# Reading a nanobody interface on a YdhG-like protein, one substitution at a time

The target is a YdhG-like domain-containing protein from Methanobacterium; the sequence shown may be one domain of it.

Target sequence: MKKLPLRVDVQEYLTSYDLPQKKIALKIRKKIFDIDSDLDEEIKWNNLTYRKKRPLFGIVIHKNHINLEFWQGTLLKDPDNLIEGTGKKIRHYKIRHYKIRNEDDINIHLEDFIKQAISLDSKP

Starting nanobody (the binder): QVQLQESGGGLVQAGGSLKLSCTASGLTDDDYSMGWFRQIARKKREFVASIVVGYPYTNYLDSVKGRFIISRDDAKNTLYLQMNSLKPEDTAVYYCAATEVDFLAGSESDFEYWGQGTQVTVSS

Predicted starting complex, target first:
């Protein structure tokens, strides 16, 4: 597996966070790029955000957990009811999230939601 | 279980050199960072140097920069600290530390795993 370049701005952003959240955020970030190495990453609204044509998802770090927020979260197939939130309004997007409390939540379900979100971006 | 074992400490005259070693076992991730800390008697542990394994990025405490060189032998899974031009104020217990993320660390709270320490005593 190819190592990601260390981005100085991402390193500086994460300096204010402690373990375990810093570690978990970095592992989610690596999983995202393992799935799609062409995603555009930006630090926006004090979060790590990811887009291709559209905003797709963001890593939102809280004191005791991390939310991976999906900007088309209401369109994700979720038979096991793992996605939370009511579909918060930001213009045309209804945001829902997958909650990560520990490294065990970085699993095949999270991977599937990321893949679904990327697939939605290819639609007109 | 991650285990770190330091070696190479001892008594040395001021102006002399020592090379510390730290062997790591039980690391399960390809992404990790390692570092050296020291504890001068009756003081809190202070950062000395760190490296992001697999990258050329290193970080040093200002007072040791130019005198100490952190390095790693990937084949032996061993971290080193070459300490040159030693001064009595370098007398401390030196600890190896590691964390399973690619982050250029500079703080005690950045590291998950710790060795037992090795004593370095610099006499005048």
């Amino acid at each position: 597996m190819k190592k990601l370049p260390l981005r100085v701005d991402v390193q500086e952003y994460l300096t204010s966070y402690d373990l375990p959240q810093k570690k978990i955020a970095l592992k989610i970030r690596k999983k995202i790029f393992d799935i799609d190495s062409d995603l555009d990453e930006e630090i926006k609204w004090n979060n790590l955000t990811y887009r291709k044509k559209r905003p797709l998802f963001g890593i939102v770090i809280h004191k005791n957990h991390i939310n991976l927020e999906f900007w088309q979260g209401t369109l994700l197939k979720d038979p096991d009811n793992l996605i939370e939130g009511t579909g918060k309004k930001i213009r045309h997007y209804k945001i829902r999230h997958y909650k990560i409390r520990n490294e065990d939540d970085i699993n095949i379900h999270l991977e599937d939601f990321i893949k679904q979100a990327i697939s939605l971006d290819s639609k007109p | 279980q991650v285990q770190l074992q330091e070696s190479g400490g001892g008594l040395v005259q001021a102006g002399g050199s020592l090379k510390l070693s730290c062997t790591a076992s039980g690391l399960t991730d390809d992404d990790y960072s390692m570092g050296w800390f020291r504890q001068i008697a009756r003081k809190k542990r202070e950062f000395v140097a760190s490296i992001v394994v697999g990258y050329p990025y290193t970080n040093y405490l200002d007072s040791v920069k130019g005198r100490f060189i952190i390095s790693r032998d990937d084949a032996k899974n061993t971290l080193y600290l070459q300490m040159n031009s030693l001064k009595p104020e370098d007398t401390a217990v030196y600890y190896c530390a590691a964390t399973e993320v690619d982050f250029l660390a500079g703080s005690e709270s950045d590291f998950e795993y710790w060795g037992q320490g090795t004593q370095v005593t610099v006499s005048s």

Residues are numbered sequentially along each chain. Every structure and outcome below is a structure prediction model's computed view of the interface, not a laboratory measurement.

1. The first design changes two CDR3 residues of the starting nanobody, Val101→Leu and Phe103→Leu. How does it compare with the start? Prediction: predicted affinity decreases sharply, and the starting design remains the current lead. In the lead, Val101 sits against target Lys23 and Leu26, while Phe103 covers Gln11, Leu14, Thr15, Lys22 and Leu26. With both leucines in place, the model finds no placement it trusts. Losing the broad aromatic ring may cost contact area, but the two substitutions came together, so neither can be blamed alone.

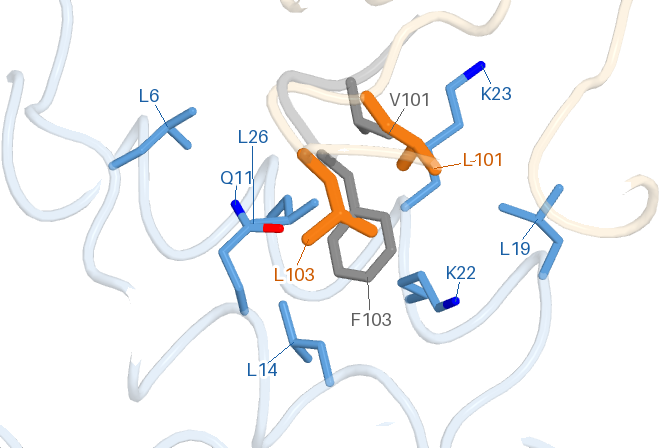
Val101→Leu and Phe103→Leu near target Gln11, Lys22, Lys23 and Leu26, with the old side chains gray, the new ones orange and the target's residues blue. Only one of the repeated predictions is pictured each time, with dashes for its possible hydrogen bonds; a bond that most other predictions lack is treated as absent in the text.

2. From the same lead, Gly54→Ala in CDR2 is combined with Asp102→Glu in CDR3. What do two such small changes do? Prediction: predicted affinity decreases, and the lead stays. Gly54 has only slight contact with target Lys3. Asp102 does more, forming a salt bridge with Lys3 and a hydrogen bond from its backbone to Gln11. The new pair has no reliably modelled interface. Glutamate keeps the negative charge, so its extra length may be what fits poorly, though the alanine could contribute too.

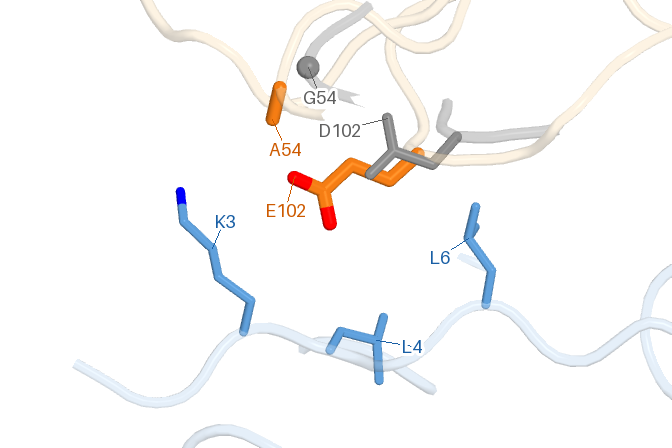
Gly54→Ala and Asp102→Glu near target Lys3, Leu4 and Leu6.

3. Now Phe103→Leu returns, this time with Ser107→Lys, also in CDR3. Does the new partner matter? Prediction: predicted affinity increases, and this design becomes the current lead. Leu103 keeps its contact with target Lys22 and Leu26 but gives up Gln11, Leu14 and Thr15. Ser107 had no steady contact; Lys107 forms a salt bridge with target Asp18, although it also lies near the like-charged Lys22. Elsewhere, Tyr55 gains contact with Pro5 and Leu104 with Gln11, while Glu100 loses its salt bridge with Lys23. The new opposite-charge pairing may help, but the separate effects are unresolved.

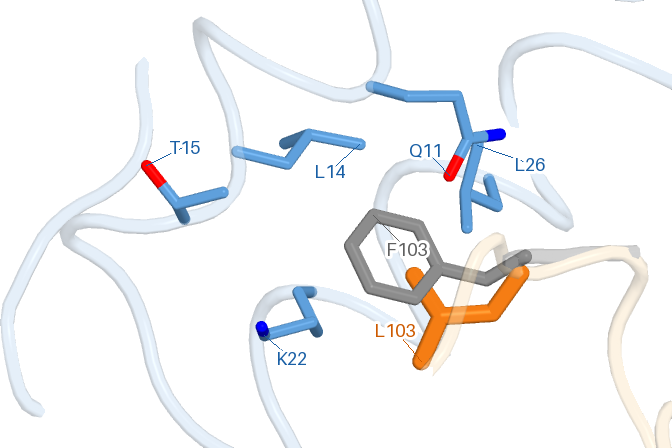
Phe103→Leu near target Gln11, Leu14, Thr15, Lys22 and Leu26.

4. In CDR1, the lead carries an aspartate at position 29. What follows from Asp29→Leu alone? Prediction: predicted affinity decreases sharply, so the lead is unchanged. Asp29 forms a salt bridge with target Lys27, and the leucine variant has no dependable pose. Leucine has no charge to offer a lysine, which probably explains much of the loss.

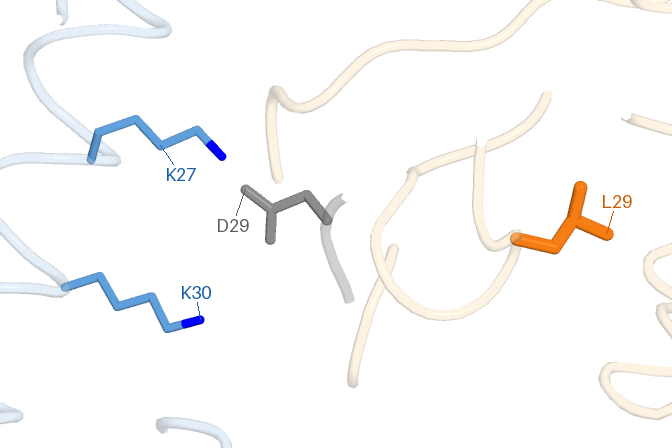
Asp29→Leu, laid onto the earlier design's pose, near target Lys27 and Lys30.

5. Next come Val53→Gly in CDR2 and Asp110→Asn in CDR3, made together on the lead. Is a near match in size enough at position 110? Prediction: a sharp decrease in predicted affinity; the lead holds. Val53 contributes a backbone hydrogen bond to target Lys3, and Asp110 a salt bridge with Lys22. The model loses confidence in the whole arrangement after the change. Asparagine is about as large as aspartate but neutral, so missing charge is a plausible cause, with the glycine's share unknown.

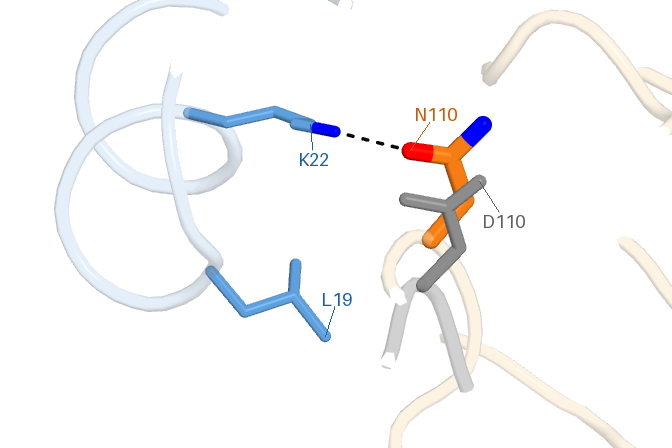
Asp110→Asn near target Leu19 and Lys22.

6. Two more CDR3 positions change at once: Ser109→Glu and Glu112→Asn. Does moving the negative charge along the loop work? Prediction: it does not, as predicted affinity decreases sharply and the lead is kept. Ser109 lightly touches target Asp18 and Leu19, whereas Glu112 both lies against Lys23 and forms a salt bridge with it. No trustworthy interface emerges for the variant. The likely trouble is charge, with a negative residue placed near Asp18 and one removed from Lys23, but the pair cannot be separated.

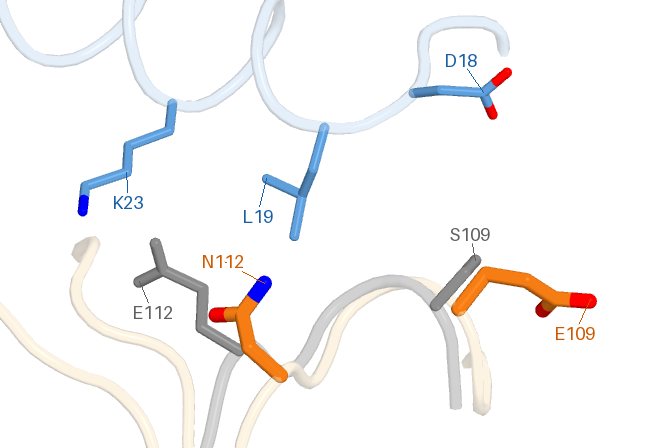
Ser109→Glu and Glu112→Asn near target Asp18, Leu19 and Lys23.

7. Val52, in CDR2, is replaced on its own: Val52→Asn. Can a polar side chain take this place? Prediction: predicted affinity decreases sharply, leaving the lead as it was. Val52 makes only light contact with target Leu6 in this lead, and the asparagine variant yields no convincing pose. A polar group suits a leucine neighbor less well than valine does. Still, so slight a contact does not fully explain so large a drop.

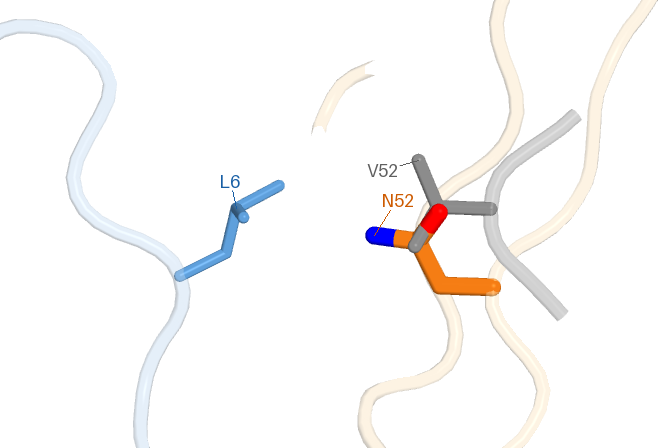
Val52→Asn near target Leu6.

8. Position 110 in CDR3 is tested again, now by itself, with Asp110→Met. Would a longer, nonpolar side chain serve? Prediction: once more predicted affinity decreases sharply, and the lead survives. The salt bridge between Asp110 and target Lys22 has no counterpart in methionine, and the modelled placement becomes unreliable. Together with the earlier asparagine design, this is consistent with a need for negative charge here.

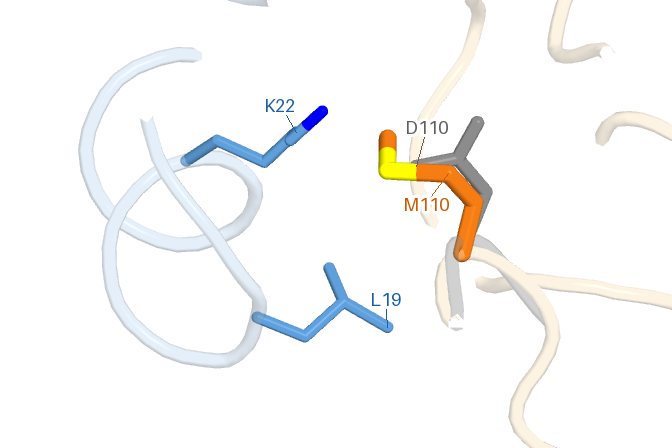
Asp110→Met, laid onto the earlier design's pose, near target Leu19 and Lys22.

9. Asp31→Leu in CDR1 is joined by Ser109→Gly in CDR3. How much does the lead depend on these two residues? Prediction: considerably, since predicted affinity decreases sharply and the lead does not change. Asp31 forms salt bridges with target Lys3 and Lys30 and also lies against Lys30; Ser109 only grazes Asp18 and Leu19. The altered design has no pose to rely on. Removing a negative charge beside two lysines is the likelier problem, though the glycine is not cleared.

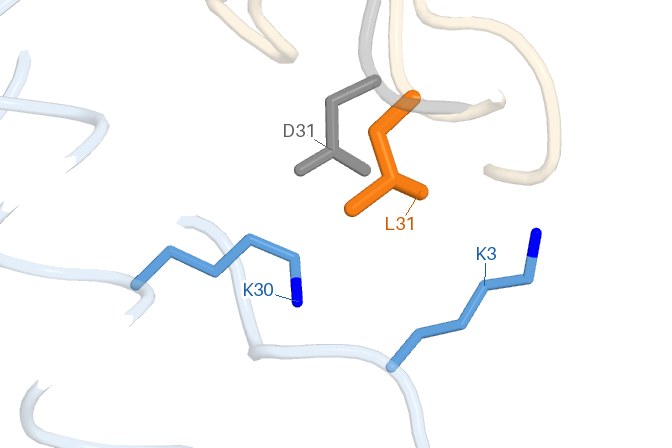
Asp31→Leu near target Lys3 and Lys30.

10. In CDR3, Val101→Trp puts a large aromatic residue where a small nonpolar one stands. Does more surface mean more contact? Prediction: predicted affinity decreases sharply, so the lead remains. Val101 nestles against target Lys23 and Leu26, but the model cannot place the tryptophan variant with confidence. Tryptophan is nonpolar enough for Leu26, so its bulk is the more likely difficulty.

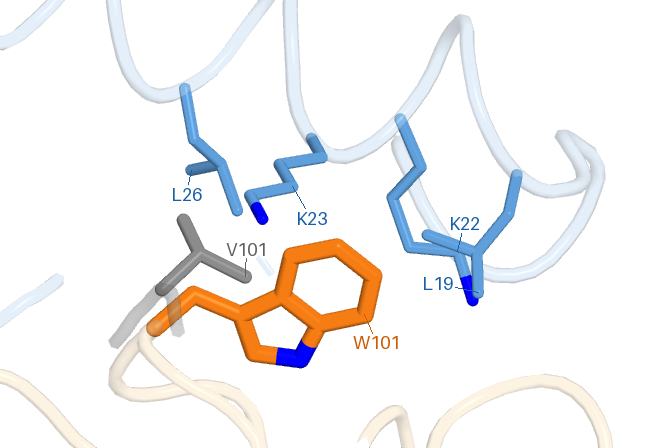
Val101→Trp near target Leu19, Lys22, Lys23 and Leu26.

11. Two arginines enter CDR3 together, Leu103→Arg and Lys107→Arg. Is additional positive charge welcome? Prediction: the answer is a sharp decrease in predicted affinity, and the lead stands. Leu103 lies on target Lys22 and Leu26, while Lys107 pairs with Asp18 despite its closeness to Lys22. With both arginines, no firm interface is modelled. Arginine at 103 would bring positive charge toward Lys22, a probable source of repulsion, but the substitution at 107 was not tested separately.

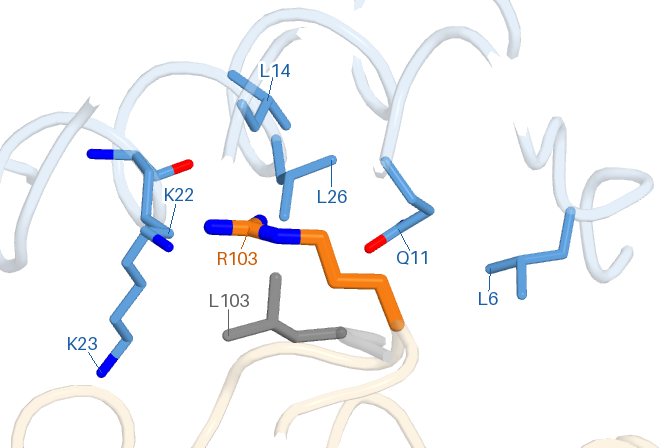
Leu103→Arg, laid onto the earlier design's pose, near target Gln11, Lys22, Lys23 and Leu26.

12. What if the charge at position 112 in CDR3 is kept but the side chain shortened, by Glu112→Asp? Prediction: predicted affinity decreases, though less severely than in many designs above, and the lead is retained. Asp112 still forms the salt bridge with target Lys23 but no longer lies against that residue. The backbone hydrogen bond from Asp30 to Lys3 and the contact of Tyr55 with Pro5 also disappear. The shorter side chain probably covers Lys23 less well.

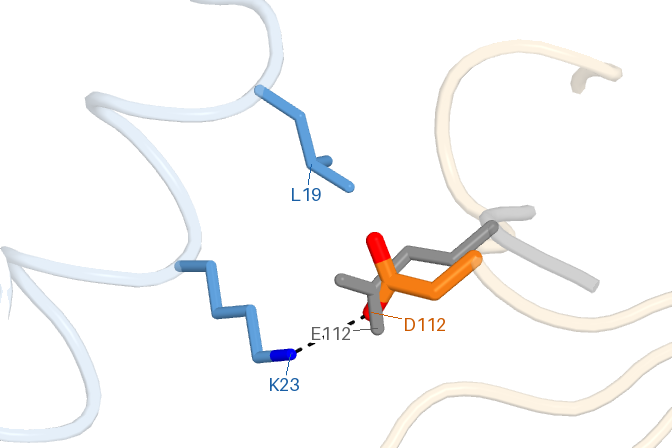
Glu112→Asp near target Leu19 and Lys23.

13. Two aromatic residues become smaller in one design: Tyr57→Thr in CDR2 and Phe111→Leu in CDR3. Does the lead need either ring? Prediction: apparently not, for predicted affinity increases and this design becomes the current lead. Thr57 still rests against target Leu6, as Tyr57 did, and Leu111 keeps the same faint contact with Leu19. The backbone hydrogen bond from Asp30 to Lys3 is lost. These contacts show that the smaller residues are tolerated, but not why the design improves or which substitution matters more.

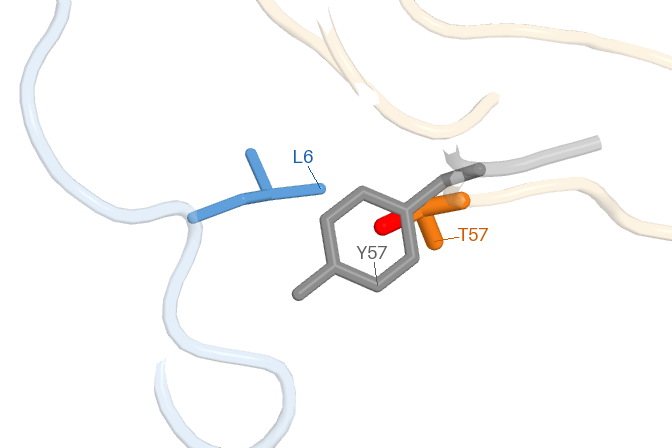
Tyr57→Thr near target Leu6.

14. Thr99→Val is a single CDR3 substitution, exchanging a polar residue for a nonpolar one of similar size. What does it do? Prediction: predicted affinity increases, making this the current lead. Residue 99 touches target Leu19 only lightly before and after. Meanwhile three links to Lys3 vanish: the salt bridges from Asp31 and Asp102, and the backbone hydrogen bond from Val53. Valine may suit the nonpolar Leu19 better, but the contacts alone do not account for the gain.

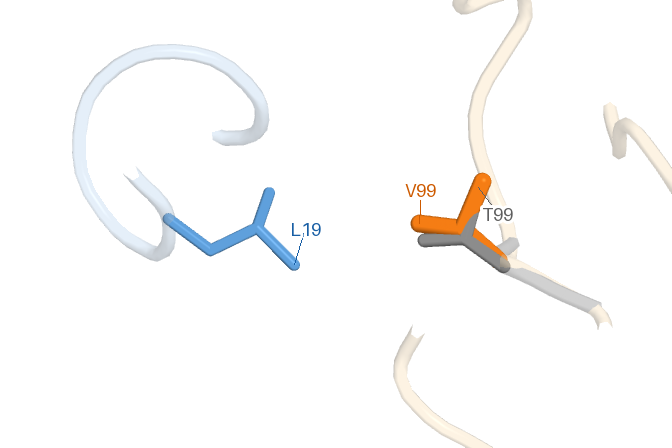
Thr99→Val near target Leu19.

15. Tyr55→Gly in CDR2 is paired with Leu111→Gln in CDR3. Can the lead manage without this tyrosine? Prediction: predicted affinity decreases sharply, and the lead is not replaced. Tyr55's side chain hydrogen-bonds to the backbone of target Leu4 and covers Pro5 and Leu6; Gly55 has no steady contact. Gln111 still just brushes Leu19. All three Lys3 links lost in the previous design return, while Leu104 loses its packing against Gln11. The missing tyrosine side chain is the likeliest cause, but glutamine may add to the loss.

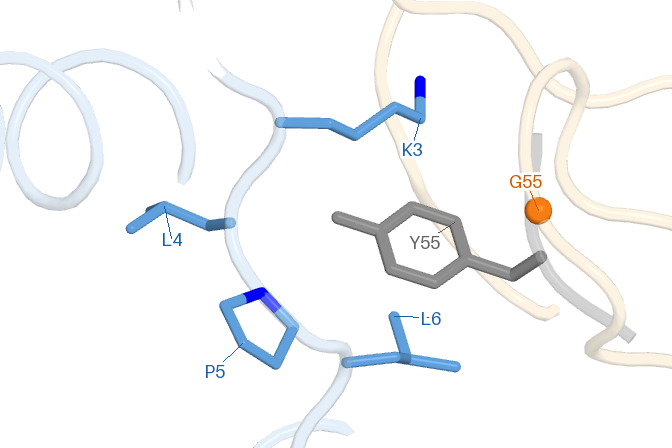
Tyr55→Gly near target Lys3, Leu4, Pro5 and Leu6.

16. Finally, Leu104→Asn places a polar side chain in CDR3. Does it suit the polar Gln11 opposite? Prediction: predicted affinity decreases sharply, and the lead is unchanged. Leu104 makes a backbone hydrogen bond to target Gln11 and also packs against it. The asparagine variant has no confidently modelled position. Losing leucine's nonpolar bulk is a reasonable explanation, since polarity alone evidently does not replace it.

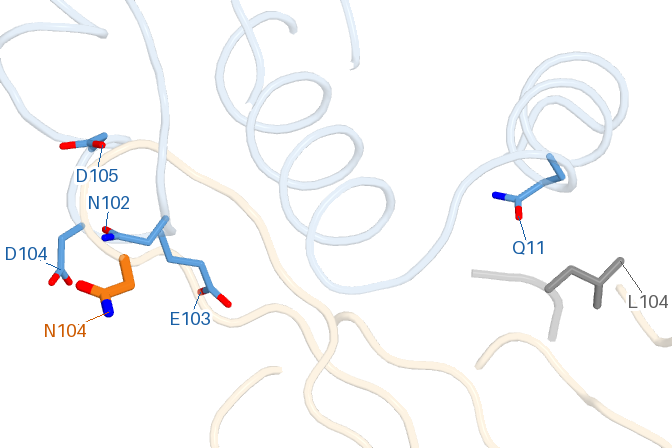
Leu104→Asn, laid onto the earlier design's pose, near target Gln11.

The best design overall is the lead from the Thr99→Val step. It differs from the start by Tyr57→Thr, Thr99→Val, Phe103→Leu, Ser107→Lys and Phe111→Leu, and its predicted affinity is far higher than that of the start.

Final nanobody: QVQLQESGGGLVQAGGSLKLSCTASGLTDDDYSMGWFRQIARKKREFVASIVVGYPTTNYLDSVKGRFIISRDDAKNTLYLQMNSLKPEDTAVYYCAAVEVDLLAGKESDLEYWGQGTQVTVSS

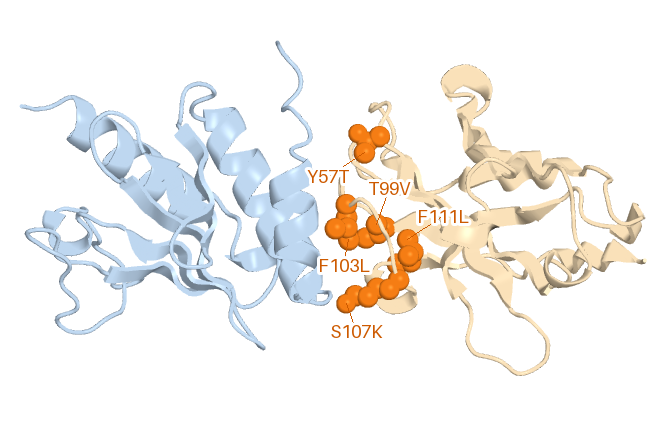
The whole final complex, with the target pale blue, the binder pale orange and the side chains that differ from the start shown as orange spheres.

What this target wants from a binder

The predictions favor negative side chains facing the target's lysines. Asp29 meets Lys27, Asp110 meets Lys22, and Glu112 meets Lys23, where glutamate outperforms the shorter aspartate. Asp31 meets Lys30, though its replacement was tested only alongside another change. Salt bridges to Lys3 look less decisive, since the best design lacks them.

Between these charges, the predictions favor nonpolar residues of fitting size: Val52 near Leu6, Val101 against Lys23 and Leu26, and Leu104 against Gln11. Leu103 works beside Lys22 and Leu26 in the best design, and Val99 is favored near Leu19. Tyr55 appears valuable for reaching Leu4, Pro5 and Leu6, while Thr57 suffices beside Leu6. Lys107 can pair with Asp18, though its own contribution was never isolated.

What to avoid, on these predictions, is a neutral residue at 29 or 110, a polar one at 52 or 104, and tryptophan at 101. Extra positive charge near Lys22 also looks risky, with the doubt that the arginines were tried only as a pair.